Fitting an antibody to a charged helical surface

A helical surface that mixes lysines, arginines and acidic residues with exposed leucine and valine poses a double problem: a binder must compensate the charges it buries while fitting closely against the nonpolar groups between them. Here the surface belonged to a DUF982 domain-containing protein from an unclassified Mesorhizobium, and the binder was an antibody Fv.

Target sequence: MATHWFVPPVFVKSETGVRHGCNNARAALEQLKTWTRRGPRWHKAVTLCLSDLEGDPIDPQVVRKAFEAAAKEAKMYLSPE

Starting design: VH: QVQLQESGPGLVKPSETLSLTCTVSGFSISSSALHWVRQAPGKGLEWLGVIFSGGTTYYNTPFTSRLTISVDTSKNQFSLKLSSVTAADTAVYYCAREVADYFGHWGQGTLVTVSS VL: EIVLTQSPDFQSVTPKEKVTITCRASQSVDGDLHWYQQKPDQSPKLLIKHAKSLQSGIPSRFSGSGSGTDFTLTINSLEAEDAATYYCQQSFDSTLTFGQGTKLEIK

A model of the two together, with the target as the first chain:
């Protein structure tokens, strides 16, 4: 299941505007899969999330940063406020 | 064990297409980000491009018109084609696997010489 | 494109001395800066990941520091086998770049 936590969570929106807090690679990957804007940051984030879920020893803040960048690229990012 | 191995012709004539294959093992090629990097003799490392899972590619700006990276998952291979080569394309070519944002696994490299 | 400029390009060094190699980025790369060692006729080998994290199996005499635009690789007590070329590489941008390299030789 989840093995590493994003601290703090990354907040993103759904296509209907619902706010989601993502605090691990699985939650991040679930959101990434729903996005239609898939640039280089999206591909990097997916790769890191998959690697984390396969049990590679990855710093969760590295995965978090990649996911945050993908969210900004896709215009899905929400400020934590 | 993760392994990457480049193969292909060591000599290519000017204006022809340089074609290399990287054979991989020890990881899933279809869920990996795979890169080509080259190094001209006596020079530094130059990133060429990447292929992501799903087949999407990104190329370094100078190569966008000449470079093609592709994958064959049934053979555990990904490939590089560089068209219209000149002597400036003489280099050692490496394939590399991106792990957690960095290049954790490299092939041994193969020298390709562009000469008449 | 993010340009990485290493300093020095070349250094002839005495064993047991401390060596410092710098990498300056043309814009912030946060902590997404990695260091590789390349010995003659060999593939690059990862030394430091994300500016500061020592790769498994790398001797503790190697360390990395910095963030943003200014980064440093340090070898605290140079060994003869450390004669190599060292490269920094950023992964902050989608177009990856390497520094031009720093060659270390033994006096």
């Amino acid at each position: 299941m989840a093995t590493h936590w994003f601290v703090p969570p990354v907040f993103v929106k759904s296509e209907t505007g619902v706010r989601h807090g993502c605090n691990n690679a699985r939650a991040a990957l679930e959101q990434l899969k729903t996005w239609t804007r898939r640039g280089p940051r999206w591909h990097k984030a997916v790769t890191l999330c998959l690697s984390d879920l396969e049990g590679d020893p990855i710093d969760p803040q590295v995965v978090r940063k990649a996911f945050e960048a993908a969210a900004k690229e896709a215009k899905m990012y929400l400020s934590p406020e | 064990q993760v392994q990457l191995q480049e193969s292909g012709p060591g000599l290519v004539k000017p204006s022809e297409t340089l074609s290399l294959t990287c054979t991989v093992s020890g990881f899933s090629i279809s869920s990996s980000a795979l890169h080509w990097v080259r190094q001209a003799p006596g020079k530094g490392l130059e990133w060429l491009g990447v292929i992501f899972s799903g087949g999407t590619t990104y190329y370094n700006t100078p190569f966008t018109s000449r470079l093609t990276i592709s994958v064959d998952t049934s053979k555990n291979q990904f490939s590089l084609k560089l068209s219209s080569v000149t002597a400036a394309d003489t280099a050692v070519y490496y394939c590399a696997r991106e792990v957690a944002d960095y290049f954790g696994h490299w092939g041994q490299g193969t020298l390709v010489t562009v000469s008449s | 494109e993010i340009v990485l400029t290493q300093s020095p390009d070349f250094q002839s060094v005495t064993p047991k001395e401390k060596v410092t190699i710098t990498c300056r980025a043309s814009q912030s790369v946060d902590g997404d800066l990695h260091w590789y060692q390349q010995k003659p006729d060999q593939s690059p080998k990862l030394l430091i990941k994300h500016a500061k994290s020592l790769q498994s199996g790398i001797p503790s005499r190697f360390s990395g520091s910095g963030s943003g635009t200014d980064f440093t690789l340090t070898i605290n007590s140079l060994e003869a086998e450390d004669a190599a070329t060292y490269y920094c590489q950023q992964s902050f941008d989608s177009t990856l770049t390497f520094g031009q390299g720093t060659k270390l030789e033994i006096k």

All structures and binding outcomes were computed, and none was measured. Each trial was compared with the incumbent, the best design up to that point. Numbering is sequential along each chain. Binder residues are marked heavy or light, and unmarked residues are the target's.

1. The first trial combined heavy F52Y in CDR-H2 with heavy A100G in CDR-H3. The phenylalanine had rested against target H43, and the alanine against I58. Relative to the starting design, predicted affinity was raised, and both mutations were kept. The tyrosine stayed against H43, the glycine grazed L48, I58 and V62, and heavy E98 gained a salt bridge to K44. Removing a methyl group may have let CDR-H3 settle differently, though neither mutation was tested alone.

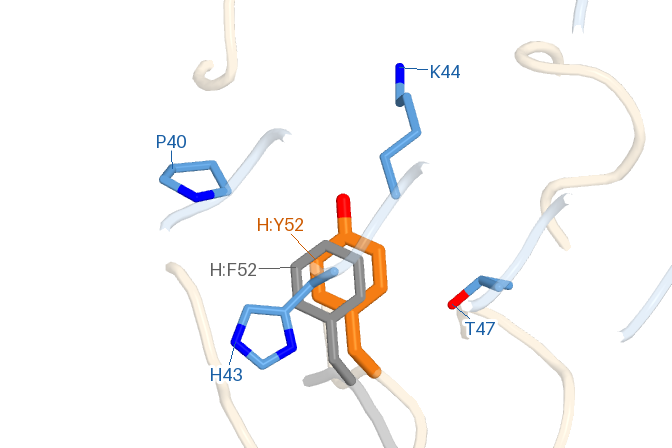
Heavy F52Y is shown near target P40, H43, K44 and T47, with the old side chain gray, the new one orange and target residues blue. These views use one predicted model apiece and draw its polar contacts as dashes; only those that persist from model to model count as bonds in the text.

2. Light D32S removed a CDR-L1 carboxylate paired with target K65, while light L96Y replaced a CDR-L3 leucine that had no lasting target contact. The pair seemed to leave predicted complex formation about unchanged, so the incumbent stayed. The serine lost hold of K65, the tyrosine brushed K44, and heavy S53 gained a hydrogen bond to T47. Gains and losses may have cancelled.

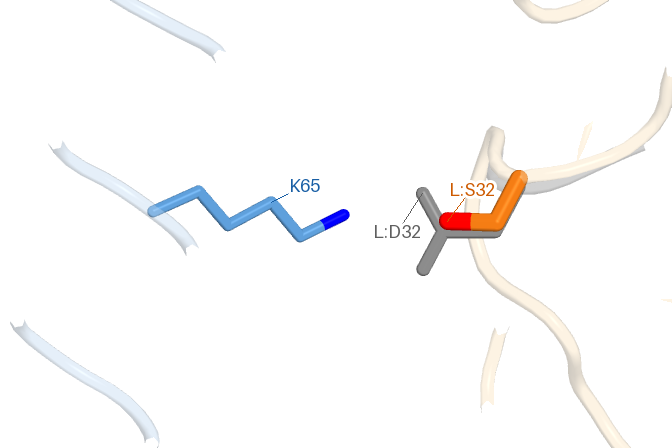
Light D32S is shown with target K65.

3. Heavy Y58S removed a CDR-H2 ring lying against target P40 and H43, and light G31V enlarged a CDR-L1 residue that skimmed K65. They left the antibody a weaker binder in the prediction and were dropped. The valine still skimmed K65, but the serine made no stable contact. Light S91 lost its backbone hydrogen bond to K44, although heavy S53 gained hydrogen bonds to T47. Lost aromatic packing was a plausible cause.

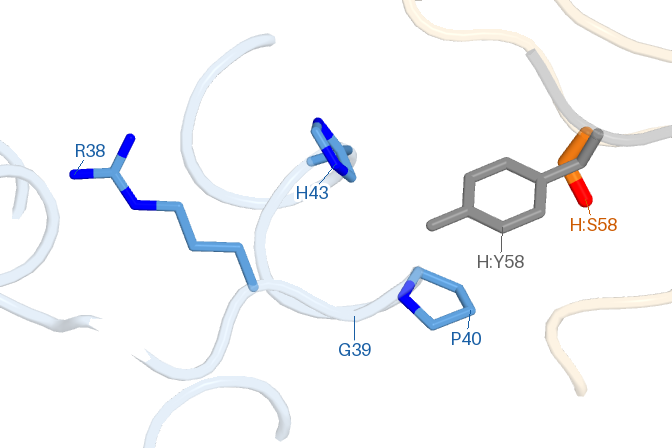
Heavy Y58S is shown with target R38, G39, P40 and H43.

4. Heavy T57A in CDR-H2 was paired with light L96Y. Neither original residue had consistently touched the target. Per the model, the pair probably enhanced recognition, and both mutations joined the incumbent. The alanine remained out of contact, and the tyrosine only brushed K44, so the contacts did not explain the gain.

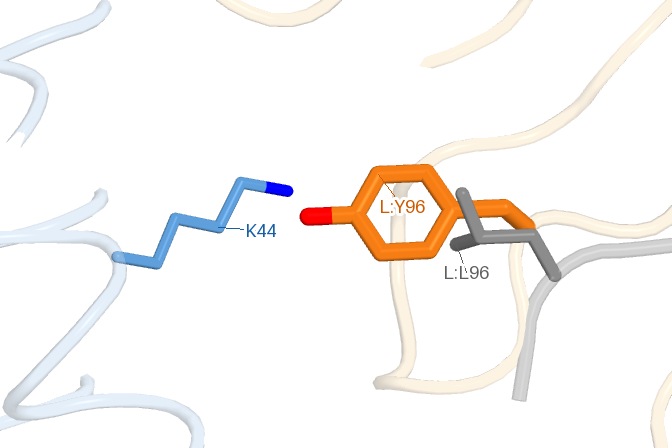
Light L96Y is shown beside target K44.

5. Heavy S31R replaced a CDR-H1 serine that lay against target L50 and hydrogen-bonded to E54, while light D32K reversed the charge paired with K65. Computed affinity was lowered relative to the incumbent, which was retained. The arginine contacted L50 and formed a salt bridge with E54, but the lysine found no partner, and light D30 also lost its bridge to K65. Placing positive charge near K65 probably cost more than the new pairing returned.

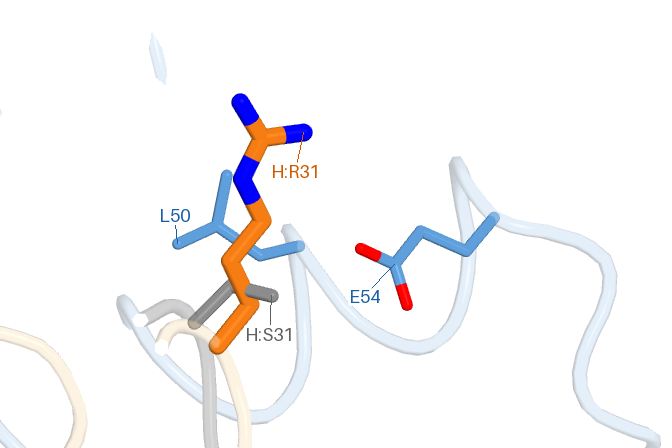
Heavy S31R is shown with target L50 and E54.

6. Light F92E, tested alone, replaced a CDR-L3 phenylalanine in glancing contact with target R41 and K65. It seemed to disfavor complex formation in the model and was dropped. The glutamate nevertheless formed a salt bridge to K65. With light-chain aspartates already serving that lysine, another carboxylate may not have repaid the cost of shedding water, or the ring may have supported its loop.

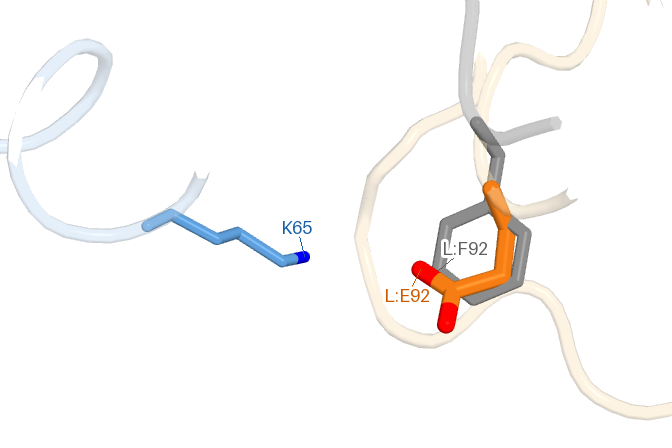
Light F92E is shown beside target K65.

7. Heavy A33Y enlarged a CDR-H1 alanine that just reached target T47, and light D32Y replaced the aspartate bridged to K65. They left the antibody a far weaker predicted binder and were discarded. The variant could not be placed reliably on the target, so its contacts were unknown. The added rings may have crowded the interface, on top of the lost charge pairing.

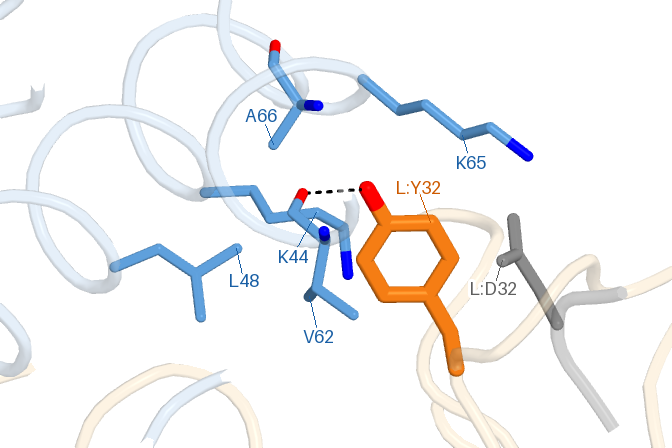
Light D32Y is shown with target K44, L48, V62, K65 and A66.

8. Heavy S53W and heavy Y58I both altered CDR-H2, where the serine had lightly touched target H43, T47 and L50 and the tyrosine had covered P40 and H43. Per the model, they probably impaired recognition severely, and neither was kept. The tryptophan lay against W42, H43, V46 and T47, while the isoleucine reached only P40. The new packing apparently failed to replace the tyrosine's contribution, or the bulky indole itself disturbed the fit.

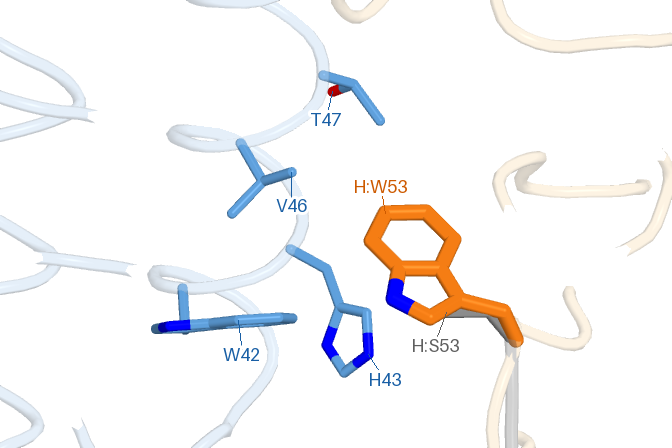
Heavy S53W is shown with target W42, H43, V46 and T47, with the old binder laid onto the new pose.

9. Heavy R97F removed a CDR-H3 arginine paired with target D56, and light S91T altered a CDR-L3 serine that made a backbone hydrogen bond to K44. Predicted affinity was greatly lowered, so the incumbent stood. The threonine preserved the backbone bond, but the phenylalanine had no lasting target contact, and heavy Y52 no longer leaned on K44. Losing the salt bridge was the likelier cause, though it was not isolated.

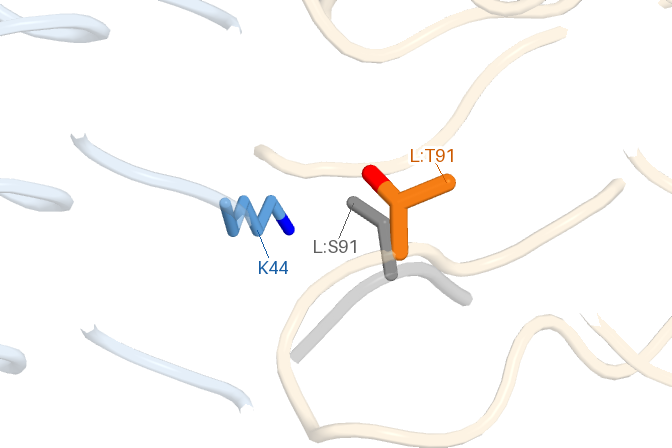
Light S91T is shown with target K44.

10. Heavy Y52K replaced the ring lying against target H43 and K44, and light D32F removed an acidic partner of K65. The pair seemed to strongly disfavor modelled complex formation and was rejected. The antibody adopted a different pose, with the new lysine disengaged and the phenylalanine against K44 and L48. Losing a ring and an acid while adding positive charge probably suited this basic patch poorly.

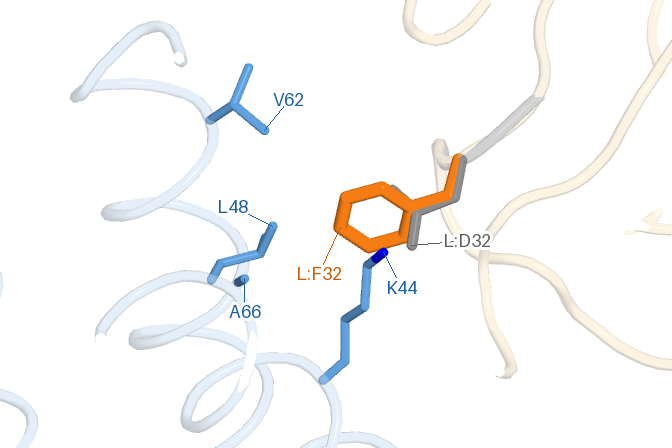
Light D32F is shown with target K44, L48, V62 and A66, with the old binder laid onto the new pose.

11. Heavy A33T and heavy G100Y enlarged small residues, the alanine grazing target T47 and the glycine grazing L48, I58 and V62. They left the antibody a much weaker binder by computation and were dropped. The threonine still grazed T47, while the tyrosine pressed against I58 and V62 and hydrogen-bonded to the P57 backbone. However, salt bridges vanished between heavy R97 and D56, heavy D101 and K44, and light D30 and K65. The ring may have wedged these partners apart.

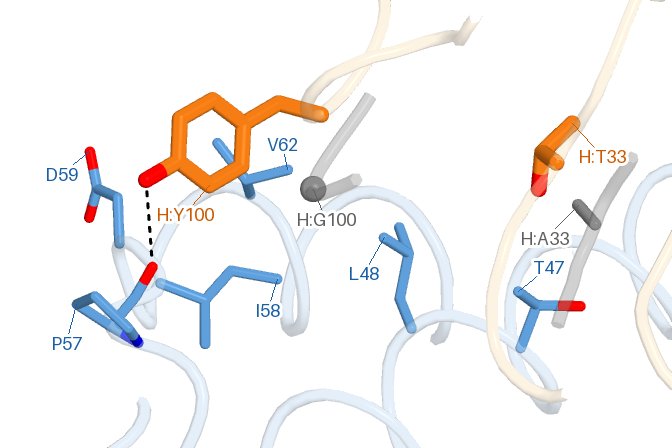
Heavy G100Y and heavy A33T are shown with target T47, L48, P57, I58, D59 and V62.

12. Heavy G100A restored the original alanine where glycine skimmed target L48, I58 and V62, and light D93Y replaced a CDR-L3 aspartate at the edge of R41. Per the model, recognition was probably much impaired, and the incumbent stayed. The alanine met I58, the tyrosine only brushed R41, and heavy Y52 exchanged contact with K44 for T47. The methyl group may have shifted the fit, or the lost negative charge may have mattered near R41.

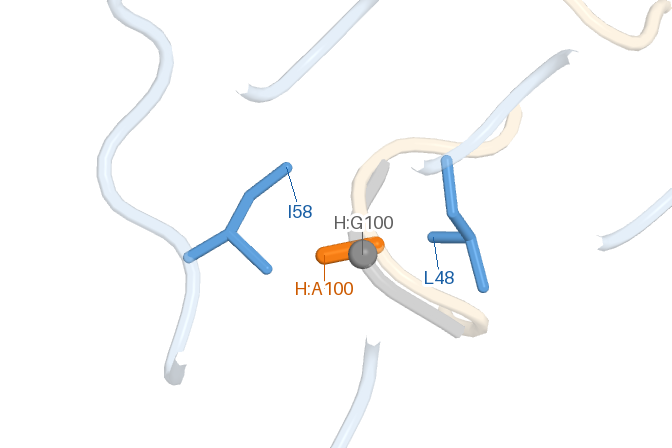
Heavy G100A is shown with target L48 and I58.

13. Heavy Y52K was combined with heavy G100N, changing the ring against target H43 and K44 and the glycine near L48, I58 and V62. Expected affinity was sharply lowered relative to the incumbent, and both were discarded. No dependable binding pose emerged. Lost ring packing and crowding at CDR-H3 were both possible causes.

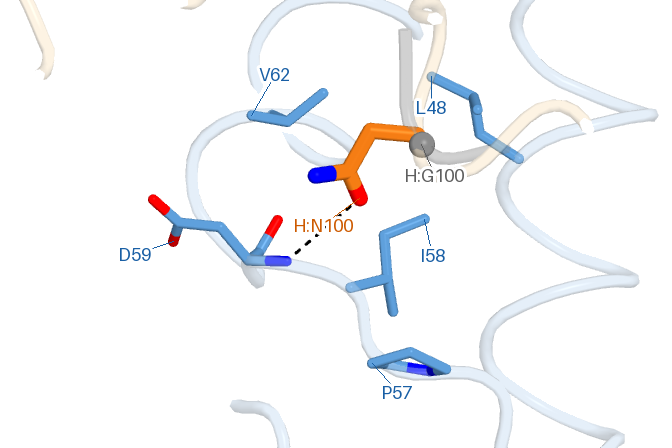
Heavy G100N is shown with target L48, P57, I58, D59 and V62.

14. Heavy Y52L made the residue against target H43 and K44 aliphatic, while light Y96W enlarged the ring that brushed K44. Together they seemed to strongly disfavor predicted complex formation, and neither was kept. The pose was too uncertain to interpret. Leucine may have been a poor substitute for a flat ring, or tryptophan too large for the space.

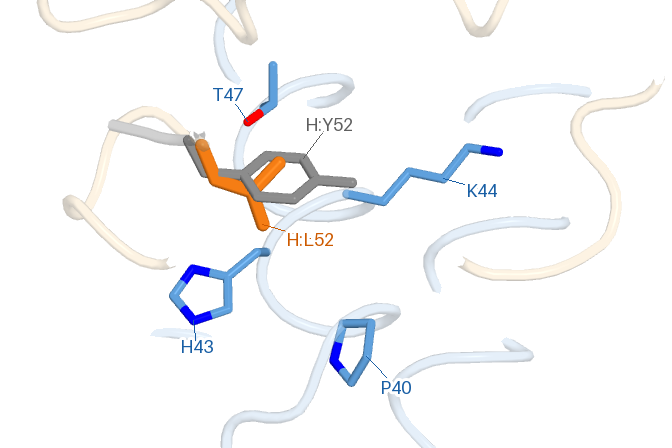
Heavy Y52L is shown with target P40, H43, K44 and T47, with the variant laid onto the earlier design's pose.

15. Light H50F, tested alone, replaced a CDR-L2 histidine resting on target V62. It left the antibody a stronger predicted binder and was kept. The phenylalanine also rested on V62. Heavy S28 gained a hydrogen bond to E54, heavy S53 settled against T47, and heavy D101 gained a salt bridge to K65 as light D30 lost its own. A nonpolar ring probably suited valine better than the polar imidazole had, and the adjustments elsewhere may have contributed.

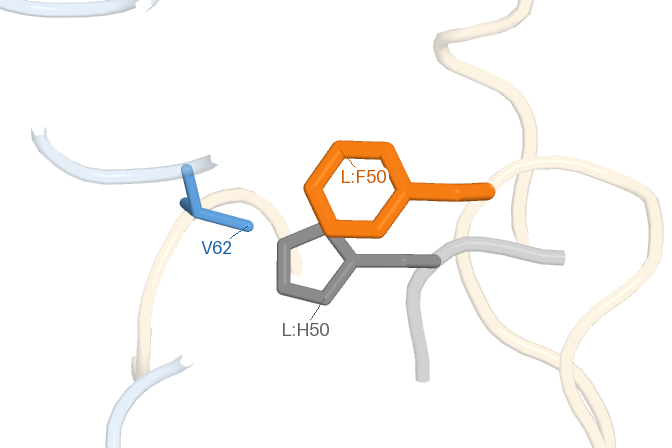
Light H50F is shown beside target V62.

The best design came from trial 15 and carried heavy F52Y, heavy T57A, heavy A100G, light H50F and light L96Y. It was predicted to bind far better than the starting design, with a confidently modelled interface.

Final design: VH: QVQLQESGPGLVKPSETLSLTCTVSGFSISSSALHWVRQAPGKGLEWLGVIYSGGTAYYNTPFTSRLTISVDTSKNQFSLKLSSVTAADTAVYYCAREVGDYFGHWGQGTLVTVSS VL: EIVLTQSPDFQSVTPKEKVTITCRASQSVDGDLHWYQQKPDQSPKLLIKFAKSLQSGIPSRFSGSGSGTDFTLTINSLEAEDAATYYCQQSFDSTYTFGQGTKLEIK

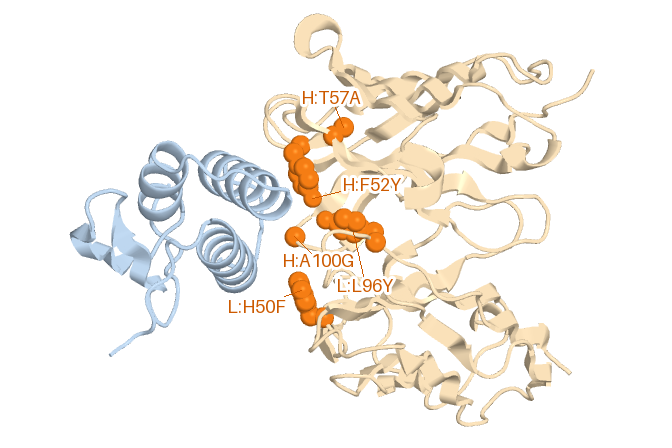
The final complex is shown with the target pale blue, the binder pale orange and side chains that differ from the start as orange spheres.

Since most mutations came in pairs, preferences at single positions remained largely inferences. The predictions favored complementary charges: heavy E98 and heavy D101 at target K44, heavy D101 and light D32 at K65, and heavy R97 at D56. They favored aromatic rings at heavy 52 against H43 and K44, at heavy 58 over P40 and H43, and, most directly, phenylalanine at light 50 on V62. Serines at heavy 28, heavy 31, heavy 53 and light 94 supplied hydrogen bonds to E54, T47 and R41, while the best design kept heavy 33 small and glycine at heavy 100.

The predictions disfavored designs that placed positive charge near the target's lysines, removed the rings at heavy 52, heavy 58 or light 92, or added bulk at heavy 33, heavy 53 or heavy 100. A new salt bridge or extra packing was not enough by itself: the favored designs refined the fit while keeping the target's charges paired.